# Antibody substitutions against an XRE family transcriptional regulator

Target, an XRE family transcriptional regulator: MPVKEPSPHHIGRQLAAYRRARGLTQAKVGEYLNISGEAVSRLERGQVELSVSKLLQLADLYGCPADELLLAISPRPQDQDVQITSIIKALGEADKQFALEFLQTLATHLAQRK

Starting Fv, with heavy (HC) and light (LC) chains each numbered sequentially: VH: EVQLVESGGGLVKPGGSLKLSCTASGFNFDFKQMSWVRQTPEKRLEWVAFINPVGNQKYYPDTVKGRFTISRDNAENTLYLQMSSLKSEDTAIYYCARLKFMAFDYWGLGTTLTVSS VL: DIQMTQSPSSLSASLGGRVTITCKASQDISIRLAWYQHKPGKGPRLLIHYVSIRRPGIPSRFSGSGSGRDYSFSISNLEPEDVATYYCLQFRRGYSFGAGTKLELK

The predicted pose of the binder on its target:
């Protein structure tokens, strides 16, 4: 079965649920992401596109498997293109290397499953 | 620059209690999941406890559940493990470990607990 | 719980040689596997994350592969500083380590 295309509101609601379950305020998440709490609110309401970089940071903060959060936002027809450099530019150098290699590993894993 | 320094290990009789501490530096402790992992005399590594950044999610394997409590003081950058009802099987080197992307990416040098009559 | 069966339990190999260590999970762990090096008197050191991703500063002579339940770790061009015990870790469901592989040089 192809993966359903997620909506910004669905992804945002999932992120809000993860945040609340961890006892974190929007302000605290904003501090971690170096954005305002209001910007976190907009992400959770689906009003702003959520980058893979922010998803990886949130996966680390929330202690979720990074692949679970990425699957929630990765639409599958493969004709969607994402600029890898722009996705990871907010990360430190070590996290940048991890993110690039992890995306490749995840793509290989998903291809093996179907 | 990341440092994790455990303390509080020692010799305890079966049924006794002990509290371990771990002081963290070189990173923002407030944002990290933390764990305790132990190495038994047989050189096996066993995960012992997990705590999320806020401290409202704590997880334990069945072998220690109900006897061990992980906690943290984010103002003091300190992780704790309160152990009670200690058994000889709890004899181990106890490591403080930081999680990043769900793996233990930095560990301390460990503190030794011996549970013996 | 997921059990990790690590083999062999010990290895003896020559300087400059190559060794391979395997871990088999009791169920599919979907690439949630890491490899650690442990020397006495120190904390374990994370070498490889998510099967094959080397931590920064880890030489390319350390490598990992695998999927599903079956995973391998190799060290090529063995050096004296590679004498250690090596462990796999699954993190799909809780945390479970393999029993370890003690590596010695001949």
């Amino acid at each position: 079965m192809p993966v359903k295309e997620p909506s910004p509101h669905h992804i945002g609601r999932q992120l809000a649920a993860y945040r609340r379950a961890r006892g974190l305020t929007q302000a605290k998440v904003g501090e971690y992401l170096n954005i305002s709490g209001e910007a976190v609110s907009r992400l959770e309401r689906g009003q702003v596109e959520l980058s893979v970089s922010k998803l990886l940071q949130l996966a680390d903060l929330y202690g979720c498997p990074a692949d679970e959060l990425l699957l929630a936002i990765s639409p599958r027809p493969q004709d969607q293109d994402v600029q890898i450099t722009s996705i990871i530019k907010a990360l430190g150098e070590a996290d940048k290397q991890f993110a690039l290699e992890f995306l490749q590993t995840l793509a290989t894993h998903l291809a093996q499953r179907k | 620059e990341v440092q994790l320094v455990e303390s509080g290990g020692g010799l305890v009789k079966p049924g006794g209690s002990l509290k371990l501490s771990c002081t963290a530096s070189g990173f923002n402790f407030d944002f990290k999941q933390m764990s305790w992992v132990r190495q038994t005399p047989e050189k096996r590594l066993e995960w012992v406890a997990f705590i999320n950044p806020v401290g409202n999610q704590k997880y334990y394997p069945d072998t220690v559940k109900g006897r061990f409590t992980i906690s943290r003081d984010n103002a003091e950058n300190t992780l704790y493990l309160q152990m009670s009802s200690l058994k000889s099987e709890d004899t181990a080197i106890y490591y403080c470990a930081r999680l990043k992307f769900m793996a233990f990416d930095y560990w301390g040098l460990g503190t030794t607990l011996t549970v013996s009559s | 719980d997921i059990q990790m069966t690590q083999s062999p339990s010990s290895l003896s190999a020559s300087l400059g040689g190559r060794v391979t260590i395997t871990c088999k999970a009791s169920q599919d762990i979907s690439i949630r596997l890491a490899w650690y090096q442990h020397k006495p008197g120190k904390g374990p050191r994370l070498l490889i994350h998510y099967v094959s991703i080397r931590r920064p500063g880890i030489p390319s002579r350390f490598s990992g592969s695998g999927s599903g339940r079956d995973y391998s770790f190799s060290i090529s061009n063995l050096e004296p500083e590679d004498v250690a015990t090596y462990y796999c870790l699954q993190f799909r469901r809780g945390y479970s380590f393999g029993a370890g592989t003690k590596l010695e040089l001949k």

All structures, and all verdicts on whether a substitution helps, harms or preserves binding, are computed rather than measured.

## LC H49K

Framework residue LC H49 rests against target F98. Can lysine take its place?

The mutant ranks far lower and is discarded. It has no reliable pose, but a flexible, charged chain plausibly suits the phenyl ring less well than histidine does.

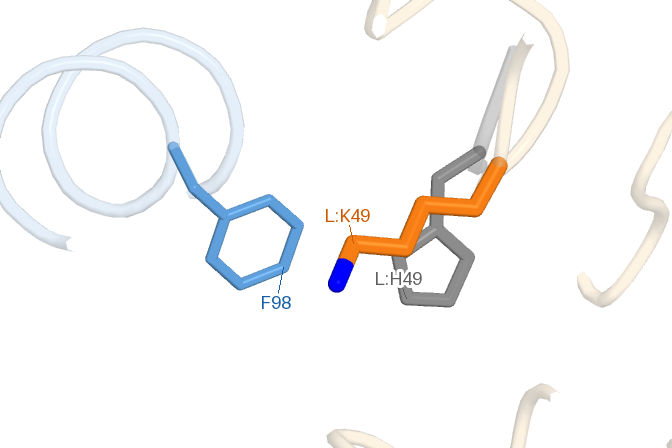
LC H49K beside target F98, with the old side chain gray, the new one orange and target residues blue. In every panel, a dashed line is a polar contact in that particular model; the text follows the consensus of the predictions, so the two can differ.

## LC R32F

In CDR-L1, LC R32 forms a salt bridge with target D67. What does phenylalanine do here?

Predicted binding is much weaker, so arginine stays. The pose is uncertain, though losing the aspartate's charged partner is a likely cause.

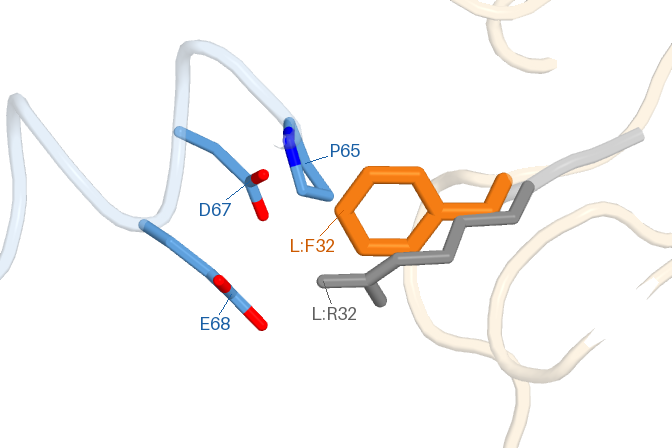
LC R32F with target P65, D67 and E68.

## HC V54I, HC K100S and LC Y50P

HC V54 touches target L24, HC K100 pairs with target D95, and LC Y50 lies against target F102. How does changing all three fare?

The mutant ranks far below the parent sequence and is dropped, with no dependable pose. Losing either the charge or the aromatic ring could contribute.

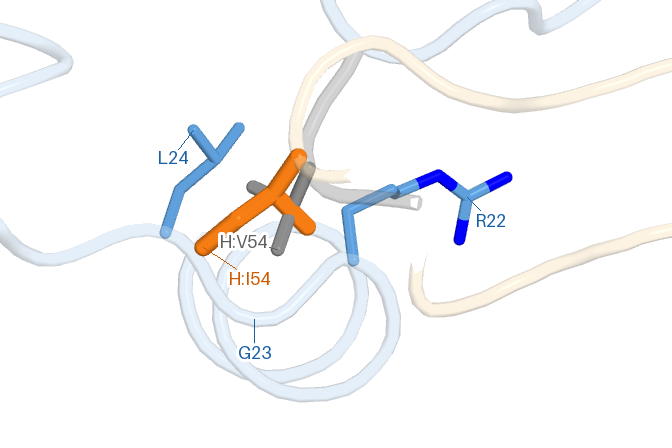
HC V54I, laid onto the parent pose, with target R22, G23 and L24.

## HC D30L, N56Q, F101Y and M102L

HC D30 grazes target K28, while HC N56 hydrogen-bonds to the backbone of target A21 and touches R22. In CDR-H3, F101 meets target L56, D60 and F98, and M102 meets target C64 and P65. What follows from these substitutions?

They are predicted to impair binding and are set aside. Without a trustworthy pose, the cause stays unclear.

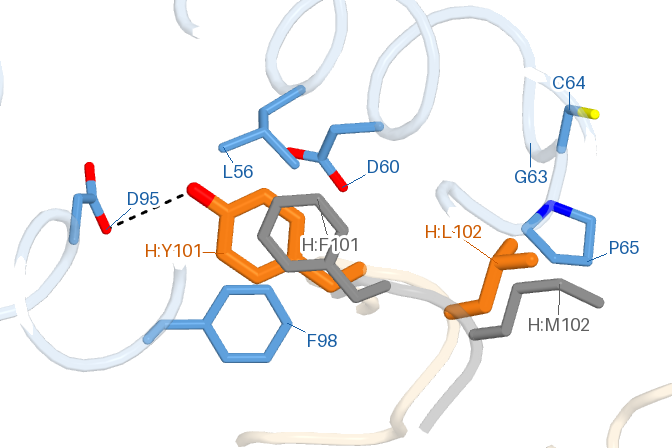
HC F101Y and M102L with target L56, D60, C64, P65 and F98.

## HC P53V

In CDR-H2, HC P53 only brushes target L61. Does valine make a difference?

The mutant ranks higher and becomes the parent sequence. Valine packs against target L24 and L61, probably filling a hydrophobic gap. HC V54 also gains contact with target G23, and HC Q33 bonds to the backbone of target G63.

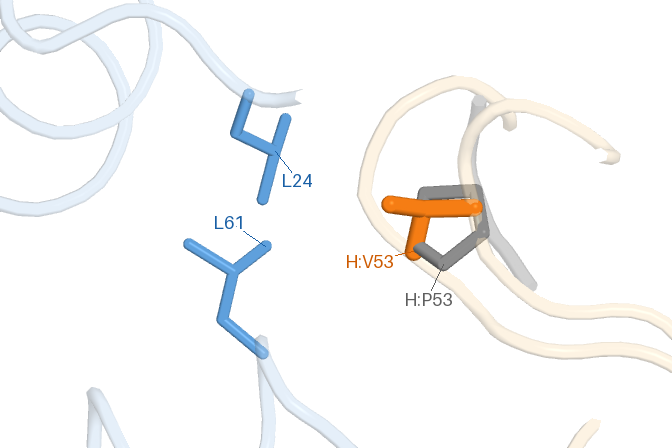
HC P53V with target L24 and L61.

## HC F31V, HC K100R and LC I53Y

HC F31 sits against target K28, E31, Y32 and L61, HC K100 pairs with target D95, and LC I53 contacts target F98, E101 and F102. What does resizing them do?

Predicted binding is far weaker, and the parent sequence stands. No pose is convincing; valine may leave a gap, or tyrosine may crowd the target's rings.

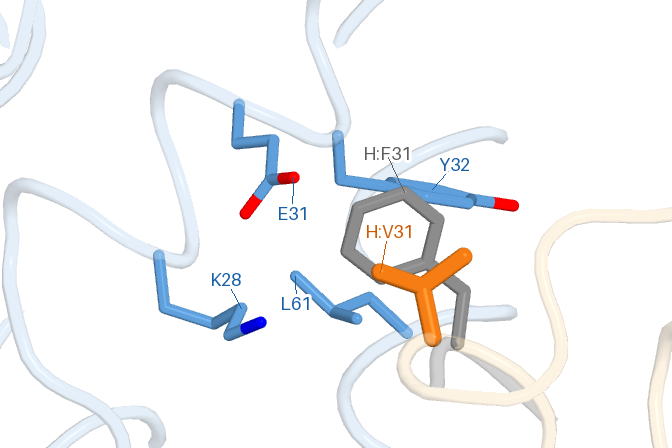
HC F31V with target K28, E31, Y32 and L61.

## HC V53L, HC F101Y and LC R32Y

HC V53 touches target L24 and L61, HC F101 reaches target L56, D60, A66 and F98, and LC R32 meets target P65 and D67. How do leucine and two tyrosines compare?

This mutant ranks lower and is not kept. HC L53 retains both contacts, and HC Y101 bonds to target D95 but leaves L56 and A66. LC Y32 hydrogen-bonds to target D67, replacing the salt bridge. The new bonds may not repay the lost packing and charge pairing.

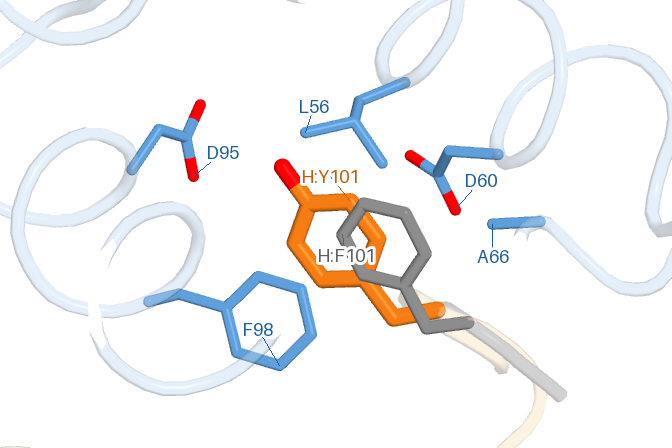
HC F101Y with target L56, D60, A66, D95 and F98.

## HC V54A, HC N56D, LC I31A and LC R32S

HC V54 and N56 cover target A21 through L24, LC I31 touches target H109, and LC R32 pairs with target D67. What is the effect of three shorter side chains and an aspartate?

The set is predicted to impair binding severely and is rejected. The pose is unresolved, but trimming plausibly costs both packing and the salt bridge.

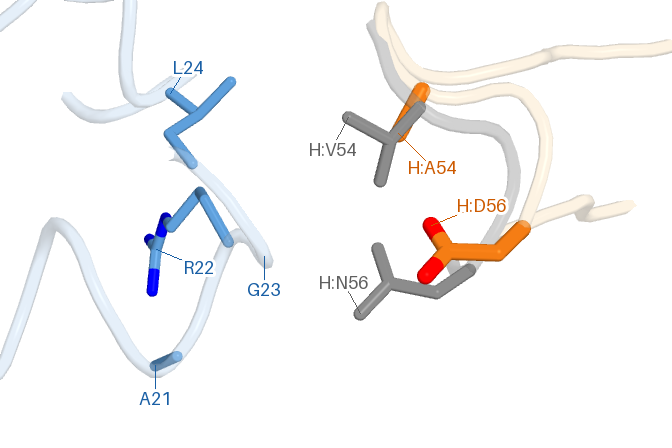
HC V54A and N56D with target A21, R22, G23 and L24.

## HC N28T, D30E, Q57L and F101L

HC N28 has no steady contact, HC D30 now pairs with target K28, and HC Q57 skims target A21 and R22. HC F101 lies against target L56, D60, A66 and F98. Where does this combination rank?

It ranks higher, and all four substitutions carry forward. HC T28 stays free, and HC E30 keeps the salt bridge despite the like charge of nearby target E31. HC L57 packs on target R22, while HC L101 meets target A59, D60 and F98 and preserves a backbone bond to D60. Closer nonpolar packing may explain the gain, though no substitution is isolated.

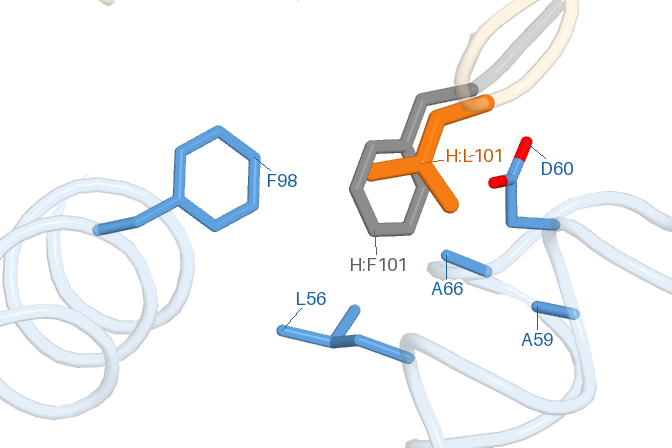
HC F101L with target L56, A59, D60, A66 and F98.

## HC E30Y, F31W and K100N

HC E30 pairs with target K28, HC F31 spans target K28, E31, Y32 and L61, and HC K100 now just grazes target D60. How do larger rings and asparagine behave?

Predicted binding is much weaker, so none is retained. HC Y30 loses the salt bridge, HC W31 packs only on target Y32, and HC N100 remains marginal. The rings probably fit this patch poorly.

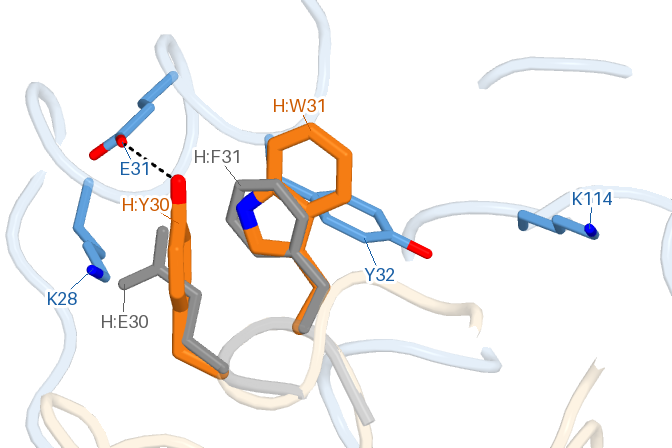
HC F31W and E30Y with target K28, E31 and Y32, the old binder laid onto the new pose.

## HC V53I, HC L99F, LC S30N and LC S52P

HC V53 contacts target L24 and L61, and LC S52 hydrogen-bonds to target T105. HC L99 lightly touches target D60, as LC S30 does target D67 and H109. What happens when they change together?

The mutant ranks far lower and is abandoned. HC I53 adds target K28 and HC F99 reaches target G63, but LC P52 cannot make serine's bond. HC E30 loses its salt bridge, and HC F31 leaves target K28 and L61. The added bulk may displace these neighbors.

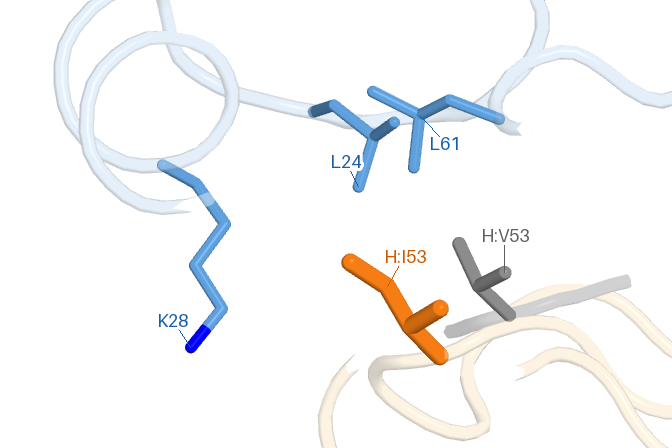
HC V53I with target L24, K28 and L61.

## HC K100Y, LC S30G and LC R93S

HC K100 hardly reaches target D60, LC S30 skims target D67 and H109, and LC R93 has no steady partner. What comes of replacing them?

The mutant is predicted to improve binding and becomes the parent sequence. HC Y100 packs against target D60 and F98, while LC G30 and S93 make little or no contact. LC I31 gains target D67, F102 and T105, although HC M102 and LC Y50 lose some contacts. The new ring and closer light-chain packing could both contribute.

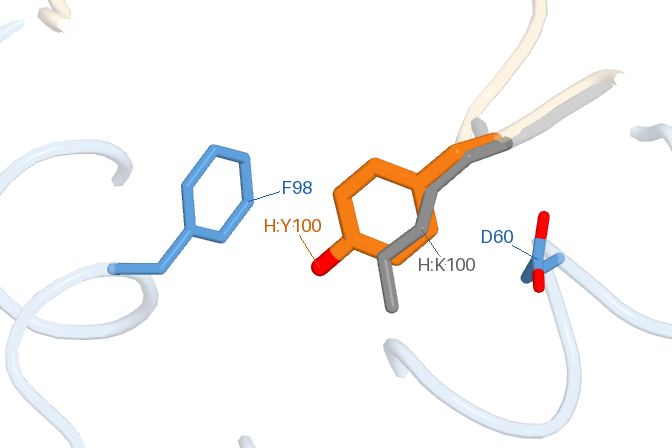
HC K100Y with target D60 and F98.

## HC L101V, LC I31V, LC R32N and LC I53T

HC L101 and LC I53 flank target F98, LC I31 reaches target D67, F102, T105, L106 and H109, and LC R32 pairs with target D67 and E68. How do smaller residues perform?

They rank far lower, leaving the parent sequence in place. No reliable pose emerges, but reduced hydrophobic coverage and lost charge pairing are plausible causes.

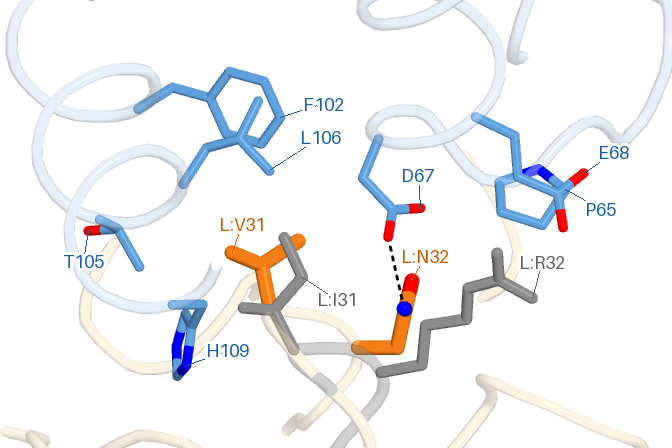
LC I31V and R32N with target D67, E68, F102, T105, L106 and H109.

## HC E30K, HC L57F, LC I31S and LC Y50I

HC E30 pairs with target K28, HC L57 rests on target R22, and LC I31 and Y50 both touch target F102. What does this set do?

Predicted binding is far weaker, and the mutant is discarded. Its pose is uncertain; lysine may repel target K28, and serine offers little nonpolar surface.

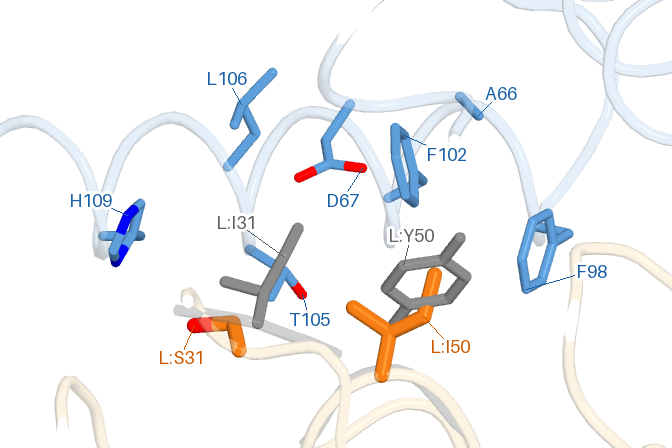
LC I31S and Y50I, laid onto the parent pose, with target D67, F102, T105, L106 and H109.

## LC Y50G

In CDR-L2, LC Y50 packs against target F102. What happens without its side chain?

The mutant ranks much lower, so tyrosine stays. Glycine only grazes target T105, suggesting that the lost ring contact matters.

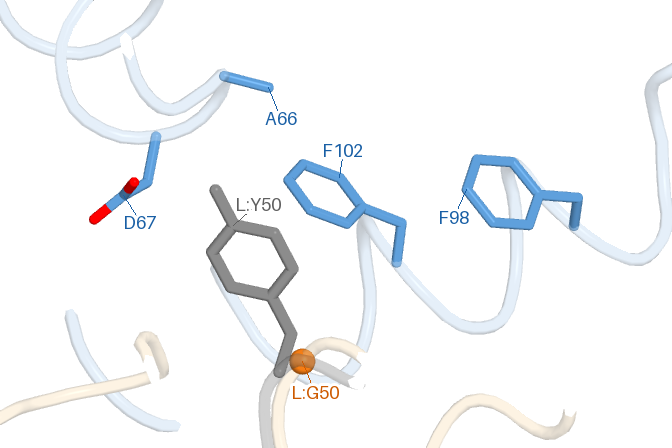
LC Y50G with target A66, D67, F98 and F102.

## LC L33F

LC L33 makes no steady target contact. Does phenylalanine alter anything?

Predicted binding is essentially unchanged, and the parent sequence is retained. Phenylalanine also stays clear of the target, which probably explains the tie.

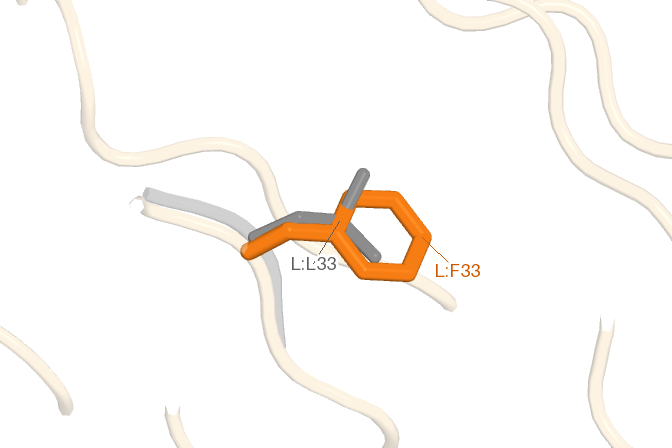
LC L33F, with no target residue close enough to draw.

## What the predictions favor

The best design carries HC N28T, D30E, P53V, Q57L, K100Y and F101L, with LC S30G and R93S. It ranks far above the start, with a moderately confident modelled interface.

Its sequence: VH: EVQLVESGGGLVKPGGSLKLSCTASGFTFEFKQMSWVRQTPEKRLEWVAFINVVGNLKYYPDTVKGRFTISRDNAENTLYLQMSSLKSEDTAIYYCARLYLMAFDYWGLGTTLTVSS VL: DIQMTQSPSSLSASLGGRVTITCKASQDIGIRLAWYQHKPGKGPRLLIHYVSIRRPGIPSRFSGSGSGRDYSFSISNLEPEDVATYYCLQFRSGYSFGAGTKLELK

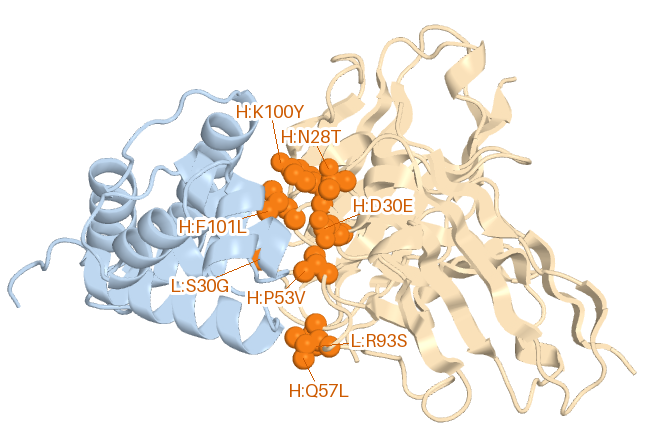
The final complex, with the target pale blue, the binder pale orange and changed side chains as orange spheres.

Single substitutions give the clearest guidance. The predictions favor valine at HC 53 against target L24 and L61, tyrosine at LC 50 against target F102, and arginine at LC 32 beside target D67 and E68. At LC 49, histidine is preferred to lysine.

Combined substitutions suggest, less firmly, an acid at HC 30 for target K28, phenylalanine at HC 31 beside target Y32, and leucine at HC 57 for target R22. HC Y100, HC L101 and isoleucines at LC 31 and 53 cover the target's hydrophobic surface around F98 and F102. HC K32 and Q33, never varied, engage target D60, while HC N56 and LC S52 hydrogen-bond to target A21 and T105.

The predictions argue against neutralizing LC R32, stripping the ring from LC Y50 or shortening the light chain's contacting isoleucines. Extra bulk at HC 31 or beyond valine at HC 53 also appears only in lower-ranked mutants.